How do you grip a protein surface where greasy side chains sit right beside charged ones? A binder has to cover the first kind without stranding the second away from water or a partner. That is the problem posed by a patch of helix and strand on a UbiE/COQ5 methyltransferase from Methanosarcinaceae, approached here with a 67-residue minibinder. All structures and effects on binding are computed estimates, untested by experiment.

Target sequence: MEGVSQNILLISKSSLSCTCICFSMPKSYWETVPGKKIPSSLELYPIVQSYLQEGYKILDIGCGFGKISFELASLGYSVTGIDINSEAIRLSKAAAKSLEHNRKTEGRAEFKVGNASDLPFHDSSFDFEIMQAFLTSVPEPQARVRILQEAFRVLKPGGYLYLVEFAQNWHLKLYRKRYMQDFPVTKEEGSFLALNPETGDVEFIAHHFSEKELVFLLVDGGFEIDYFRVEELKTRTGNRINGFVVVAKKL

Starting binder: MEERILDEEERRRLPRKIVEYLDKYIEARKRGDDEEFQLFLKKIAKVIRLLRRYDRRDMTIEELIRE

Backbone model:
């Protein structure tokens, strides 16, 4: 039985206190949003080529519809995509099966439903990991810490984590207003309520990172930062804002 | 190898030292000083490891600064 509807109703109908949202977020938006509506506006930055090697086993964390997973599979890599959204995973599995049948990929893409704070893999299973605009969708700060702990655990020594995240853009009036206006609800700097553009309803809490926050999070998670650049990224609504492109290593 | 045990005052300084090194790391990154950039990243990692000997909570940067 699925107990998600009660938790969703409690979240969506009451005030969005930080406690309520942090406690029950997995049962609300990202777990239940139609899989085909999960955003996929960002592309892999070219720096990834410098870190990928033949034969790598790759984990795509927060894979959604599998866009990045399939891109890497088409380049010959063995990719596992994981996402909490079961519909997105079902669609990705069907697409992977269709590609194998038509011999359209030299690599392999496999998909699994799961929560990144408790990855269903053994220690040191992957050579390379991807978090493409993933942590921005995790509203609880402690959950982001646990997710990076899990990413570190399942990464092989000598392996890499490629991460892209949105920065806090305080100089932009749109984002400054949202960070400030929503702080009484989110209780976290850089977080804001992402609204449905048609209905105005709150869909989820998004989090934008300060540079100090992201560096601390990665290093506290055990990673050594090998590459760090501030880049202009495109949001799901088409805005261009600063973000971070990072490659981190497990020694 | 054994690491020496820090007293309470030394322990209390660890969060501030992490923040200080984060500031220096950002300055080095903005200057394009790759050598200094990597130096402070290693210093940050070392101080975090020392902190974790005494405090293993799942902490955010905001929580770290408050201590």
């Amino acid at each position: 039985m699925e107990g998600v509807s009660q938790n969703i109703l409690l979240i969506s109908k009451s005030s969005l206190s930080c406690t309520c949202i942090c406690f029950s977020m997995p049962k609300s938006y990202w777990e239940t949003v139609p899989g085909k509506k999960i955003p996929s506006s960002l592309e892999l930055y070219p720096i990834v080529q410098s870190y990928l090697q033949e034969g790598y086993k790759i984990l795509d964390i927060g894979c959604g519809f599998g866009k990045i997973s399939f891109e890497l599979a088409s380049l010959g890599y063995s990719v596992t995509g994981i996402d909490i959204n079961s519909e997105a995973i079902r669609l990705s599995k069907a697409a992977a099966k269709s590609l194998e049948h038509n011999r359209k990929t030299e690599g392999r893409a496999e998909f699994k439903v799961g929560n990144a704070s408790d990855l269903p893999f053994h220690d040191s299973s992957f050579d390379f990991e991807i978090m493409q605009a993933f942590l921005t969708s995790v509203p609880e700060p402690q959950a982001r810490v646990r997710i990076l702990q899990e990413a570190f655990r399942v990464l092989k020594p000598g392996g890499y984590l490629y991460l892209v995240e949105f920065a806090q853009n305080w100089h932009l009036k749109l984002y400054r207003k949202r960070y400030m206006q929503d702080f009484p609800v989110t209780k976290e700097e850089g977080s804001f309520l992402a609204l449905n553009p048609e209905t105005g309803d709150v869909e989820f809490i998004a989090h934008h990172f300060s540079e100090k926050e992201l560096v601390f999070l990665l290093v506290d998670g055990g990673f050594e930062i090998d590459y760090f650049r501030v880049e202009e990224l495109k949001t799901r609504t088409g805005n261009r804002i600063n973000g971070f492109v990072v490659v981190a290593k497990k020694l | 190898m054994e690491e020496r045990i820090l007293d309470e005052e030394e322990r209390r300084r660890l969060p501030r030292k992490i923040v200080e090194y984060l500031d220096k790391y950002i300055e080095a990154r903005k200057r394009g000083d790759d050598e200094e950039f990597q130096l402070f990243l290693k210093k940050i990692a070392k101080v975090i490891r020392l902190l974790r000997r005494y405090d293993r909570r799942d902490m955010t940067i905001e929580e770290l600064i408050r201590e």

Each candidate is made from the best design so far, called the parent, and compared with it. Residues numbered up to 67 below are the binder's, and those above 140 are the target's.

Q: What does D23R, a charge reversal in the binder's first helix, do?

A: The candidate is predicted to bind far worse. In the parent, D23 forms a salt bridge with the target's K212. Arginine puts a positive charge opposite that lysine, so repulsion is a likely cause, although the candidate cannot be placed on the target reliably enough to tell. The starting design remains the parent.

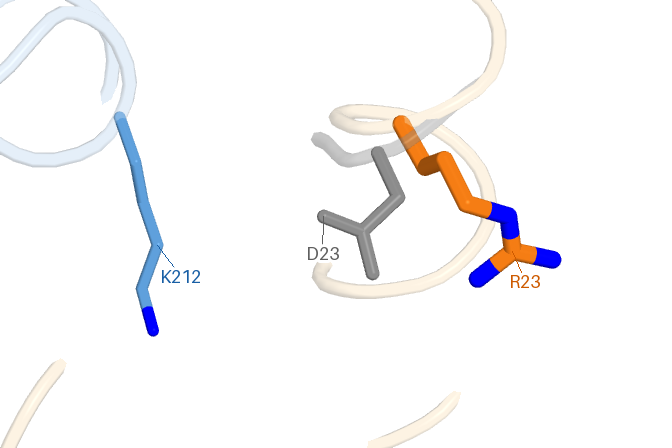
D23R beside target K212, with the old side chain in gray, the new one in orange and the target in blue. Dashes in these pictures mark polar contacts in a single prediction; the text goes by what most predictions agree on, which may be fewer bonds.

Q: How about F37H, in the second helix?

A: Predicted binding is worse, and F37 stays. The phenylalanine rests against F228 on a target strand, whereas the smaller, more polar histidine finds no lasting partner. The binder gains some contact with F216 and D220, but D23 loses its salt bridge and I26 leaves E211 and K212. The pairing of aromatic rings may therefore help seat the first helix too.

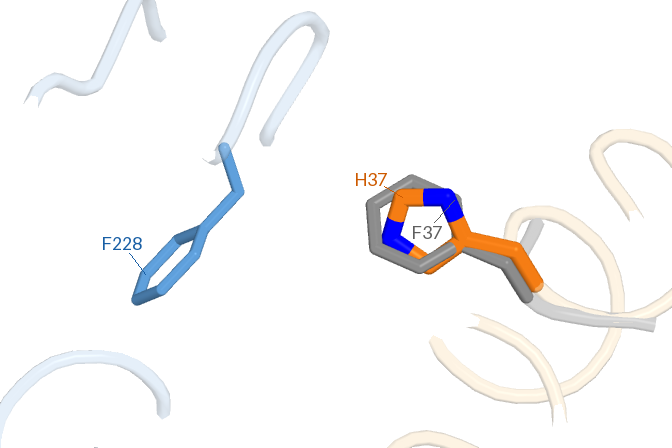
F37H and the target's F228.

Q: What if F37Y is combined with its neighbor Q38N?

A: This pair is predicted to bind far worse and is dropped. In the parent, F37 meets F228, while Q38 only grazes I225 and D226. Tyrosine adds a hydroxyl that may be awkward to bury, and asparagine shortens the amide's reach. With no trustworthy model of the new complex, neither can be singled out.

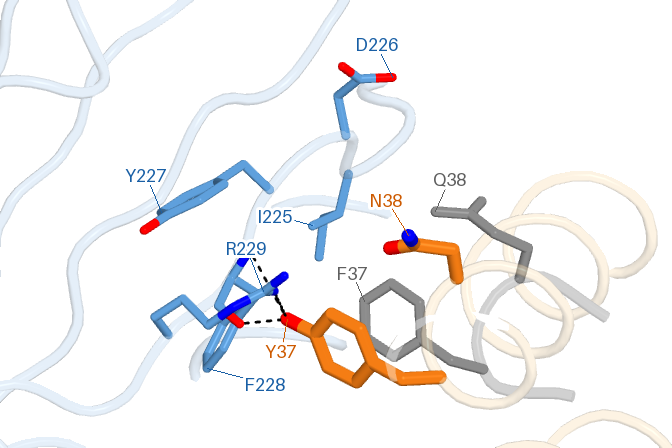
F37Y and Q38N alongside the target stretch from I225 to R229.

Q: Does D34E, which lengthens an acidic side chain in the second helix, matter?

A: Yes, the candidate is predicted to bind better, and it becomes the parent. Neither aspartate nor glutamate keeps a steady hold on the target, and the only change elsewhere is the loss of a hydrogen bond from E63 to Q142. The contacts do not explain this gain.

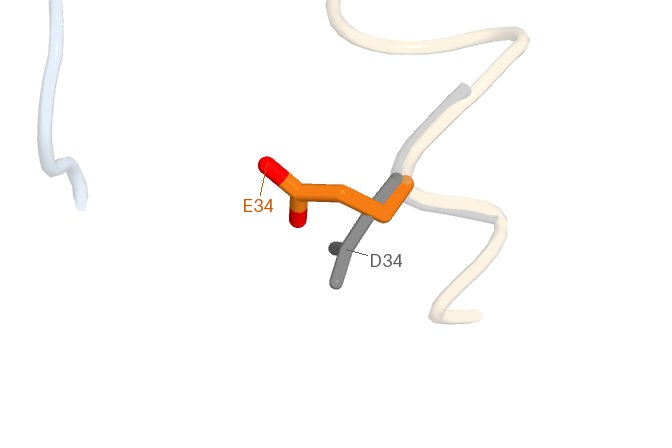
D34E, with no target residue near enough to be drawn.

Q: What happens with I48N, further along the second helix?

A: Binding is expected to be far worse, so the parent stands. I48 lies against F216, V219 and D220 on a target helix. Asparagine is similar in size but polar, and probably makes a poor cover for phenylalanine and valine. No dependable bound arrangement emerges for it.

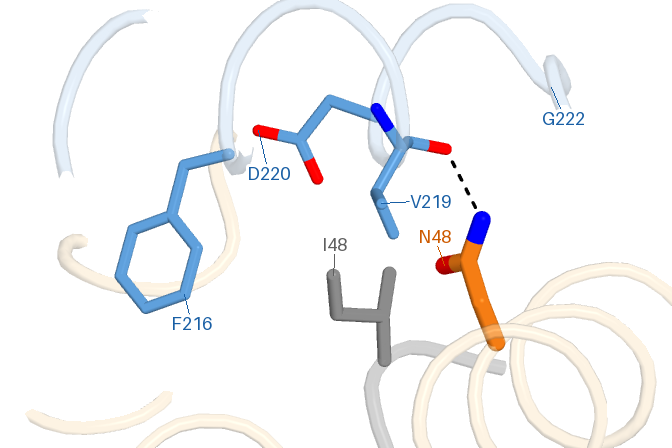
I48N with target residues F216, V219, D220 and G222.

Q: How does the first helix take a pair of aromatic substitutions, L22F and I26F?

A: The candidate is predicted to bind worse and is set aside. F22 keeps the leucine's contacts with K212 and V215 and also reaches F216, while F26 meets E211 and K212 as isoleucine does. The third helix gains contacts as well. However, the D23 salt bridge breaks, Y25 leaves V215, and R29 no longer lies snugly against E211. The larger rings seem to fit at their neighbors' expense.

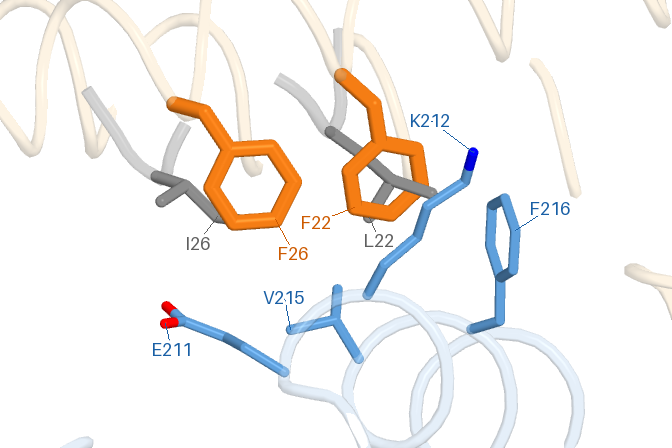
L22F and I26F facing target E211, K212, V215 and F216.

Q: What comes of pairing D23M with I61V, in the third helix?

A: Far worse binding is predicted, and neither is kept. Methionine cannot form D23's salt bridge to K212, and valine trims a side chain that touches K212, E213 and F216 in the parent. The new placement is too uncertain to read. Losing the acid would fit the D23R result, but the two substitutions are not separated here.

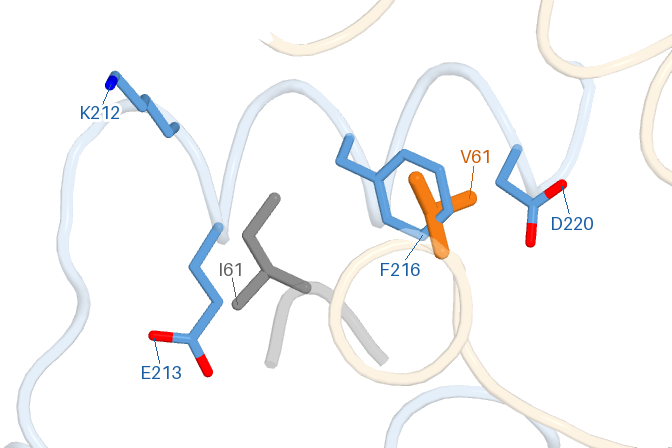
I61V laid onto the parent's pose, near target K212, E213, F216 and D220.

Q: And I18M, in the first helix?

A: It is predicted to bind far worse, so I18 stays. Isoleucine only brushes F216 in this parent, while methionine settles against the ring, and T60, in the loop before the third helix, loses P141. These contacts hardly explain so large a drop, though holding a flexible methionine in place may carry a cost.

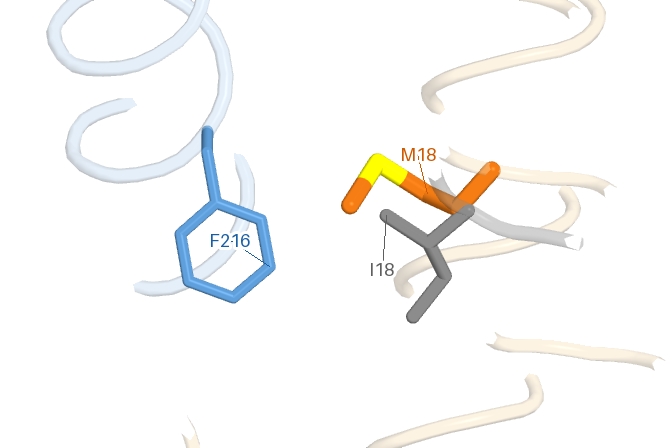
I18M next to the target's F216.

Q: What is the effect of L41F, in the second helix?

A: Modelled binding is far worse, and the parent is unchanged. Leucine sits against I225 on a target strand. Phenylalanine instead meets V219, F223 and E224, and T60 again parts from P141. The ring appears unable to occupy the leucine's spot, and its new contacts do not seem to compensate.

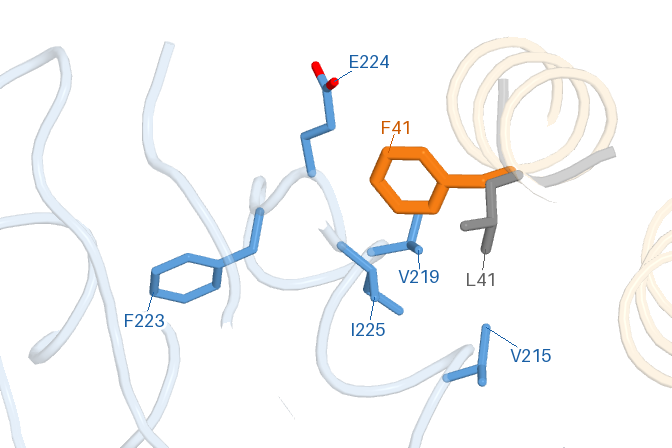
L41F among target V215, V219, F223, E224 and I225.

Q: How do L22I in the first helix and T60E in the loop fare together?

A: They are predicted to bind far worse and are discarded. In the parent, L22 covers K212 and V215, and T60 touches P141. Isoleucine branches closer to the backbone than leucine, and glutamate brings extra length and a charge. Either could disturb the fit, but there is no reliable structure to show how.

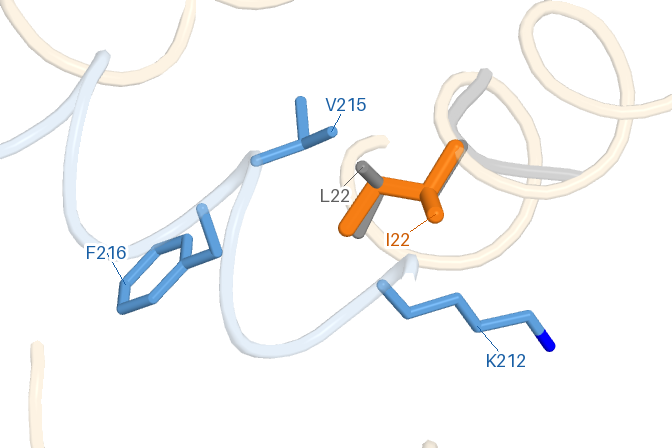
L22I laid onto the parent's pose, with target K212, V215 and F216.

Q: What about R29N, in the first helix?

A: The prediction is far worse binding, so R29 is retained. Arginine forms a salt bridge with E211 while lying along both that residue and F228. Asparagine makes hydrogen bonds to E211 and the backbone of F228, but these are apparently no substitute for a positive charge on a long side chain.

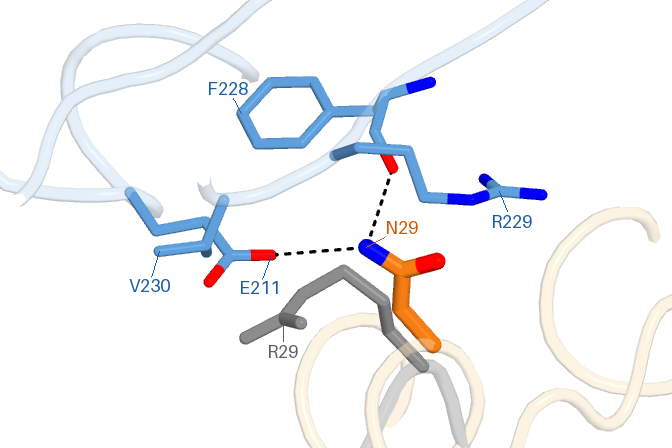
R29N with target E211, F228, R229 and V230.

Q: How does position 48 respond to a nonpolar substitution, I48M?

A: This candidate is expected to bind far worse and goes no further. Where I48 nestles against F216, V219 and D220, the methionine version yields no convincing complex. Together with I48N, this suggests that the position needs a particular shape as well as a greasy surface.

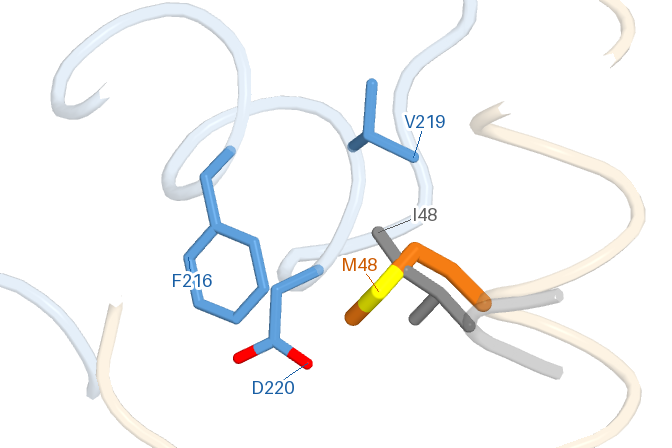
I48M beside target F216, V219 and D220.

Q: What do T60D and I61V do where the loop meets the third helix?

A: Together they are predicted to bind worse, and the parent stays. D60 gives up threonine's contact with P141, and V61 keeps F216 but not K212 or E213. The binder shifts: L64 leaves F216, I65 reaches K212 and F216, and R52 hydrogen-bonds to the backbone of D220. The new seating seems less favorable, though either substitution could be responsible.

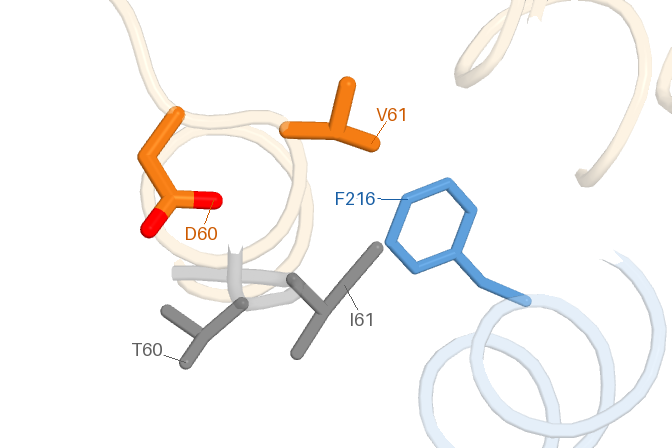
I61V and T60D near target F216, with the parent laid onto the candidate's pose.

Q: What about I61T with L64V, both in the third helix?

A: Better binding is predicted, and this candidate, which also carries D34E, becomes the parent. T61 keeps E213 and F216 and trades K212 for L217, while V64 still rests on F216. I65 picks up K212, and T60 loses its packing against P141, so that contact looks dispensable. Smaller side chains may let this helix settle more comfortably around F216, but the credit belongs to the pair.

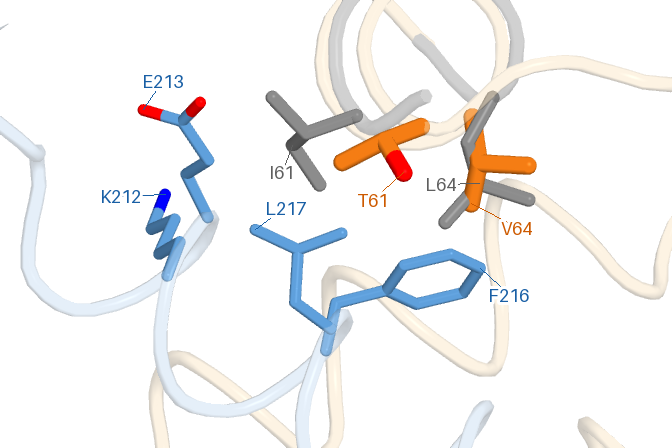
I61T and L64V with target K212, E213, F216 and L217.

Q: How does Y25M in the first helix combine with L51V in the second?

A: The combination is predicted to bind worse and is not adopted. Y25 spans E211 and V215, whereas methionine holds only V215. Position 51 has no stable contact with the target in either form. E34 gains a salt bridge to R229, but T61 loses L217. Losing the broad tyrosine ring is a plausible cause, as is valine's weaker preference for helices.

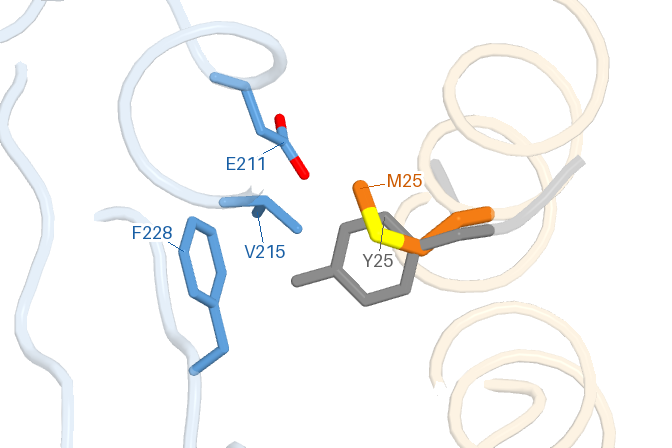
Y25M near target E211, V215 and F228.

Q: What follows from V19G in the first helix and M59I in the loop?

A: Predicted binding gets worse, leaving the parent in place. Position 19 only skims K212 before and after. I59 reaches F216, where methionine has no steady contact, but F37 comes away from F228. Glycine may loosen the first helix, and the lost aromatic contact echoes F37H, though neither explanation is isolated.

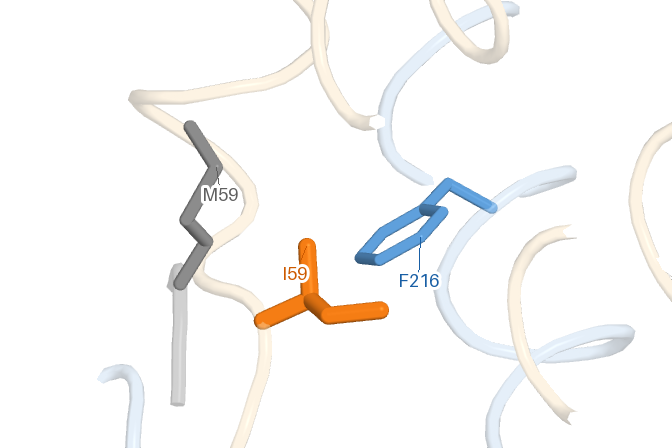
M59I and the target's F216.

Q: What happens when I48V in the second helix is paired with T60D in the loop?

A: The candidate is predicted to bind far worse and is not kept. V48 still touches F216, V219 and D220, while D60 loses threonine's glancing contact with Q142. In the third helix, T61 lets go of E213 and L217, and V64 leaves F216. That loosening may explain the drop, but it could stem from either substitution.

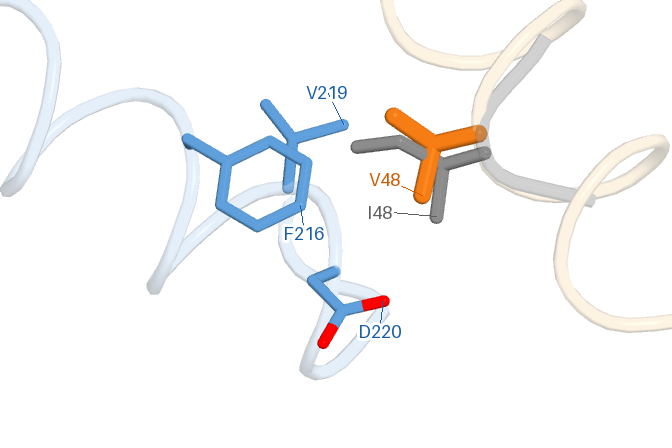
I48V with target F216, V219 and D220, the parent laid onto the candidate's pose.

The best design overall carries D34E, I61T and L64V. It is predicted to bind far better than the starting binder, and its interface is modelled with confidence.

Final binder: MEERILDEEERRRLPRKIVEYLDKYIEARKRGDEEEFQLFLKKIAKVIRLLRRYDRRDMTTEEVIRE

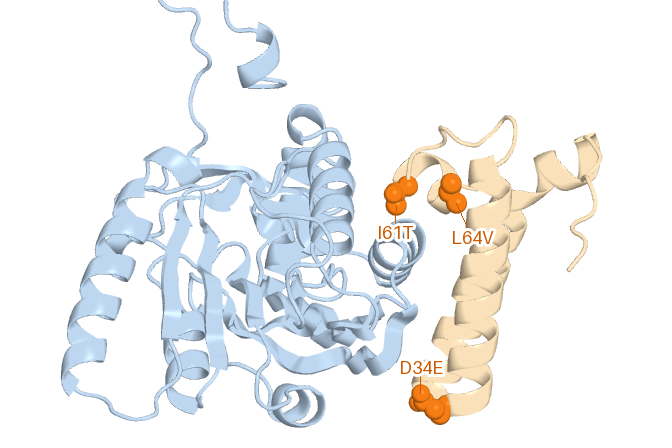
The final complex, with the target in pale blue, the binder in pale orange and the side chains changed by D34E, I61T and L64V as orange spheres.

So what does this target want? The predictions favor closely fitted, mostly nonpolar cover for its V215, F216 and V219, supplied by the binder's I18, L22, Y25 and I48. Position 48 looks especially demanding, since every candidate that replaces its isoleucine fares far worse. Along the target's strands, the favored partners are leucine at 41 for I225 and phenylalanine at 37 for F228. In the third helix, the compact pair T61 and V64 suits F216, with I65 resting on K212.

Around that center, the predictions favor complementary charges: an acid at 23 for K212 and a long, positive arginine at 29 for E211. R52 also pairs with D220, though no candidate varies it, and glutamate is preferred to aspartate at 34 for reasons the contacts leave open. The changes to avoid are removing the charges at 23 and 29, making 37 or 48 more polar, and swapping the fitted aliphatic side chains of the first two helices for bulky rings or flexible methionine, even when the replacement touches more of the target.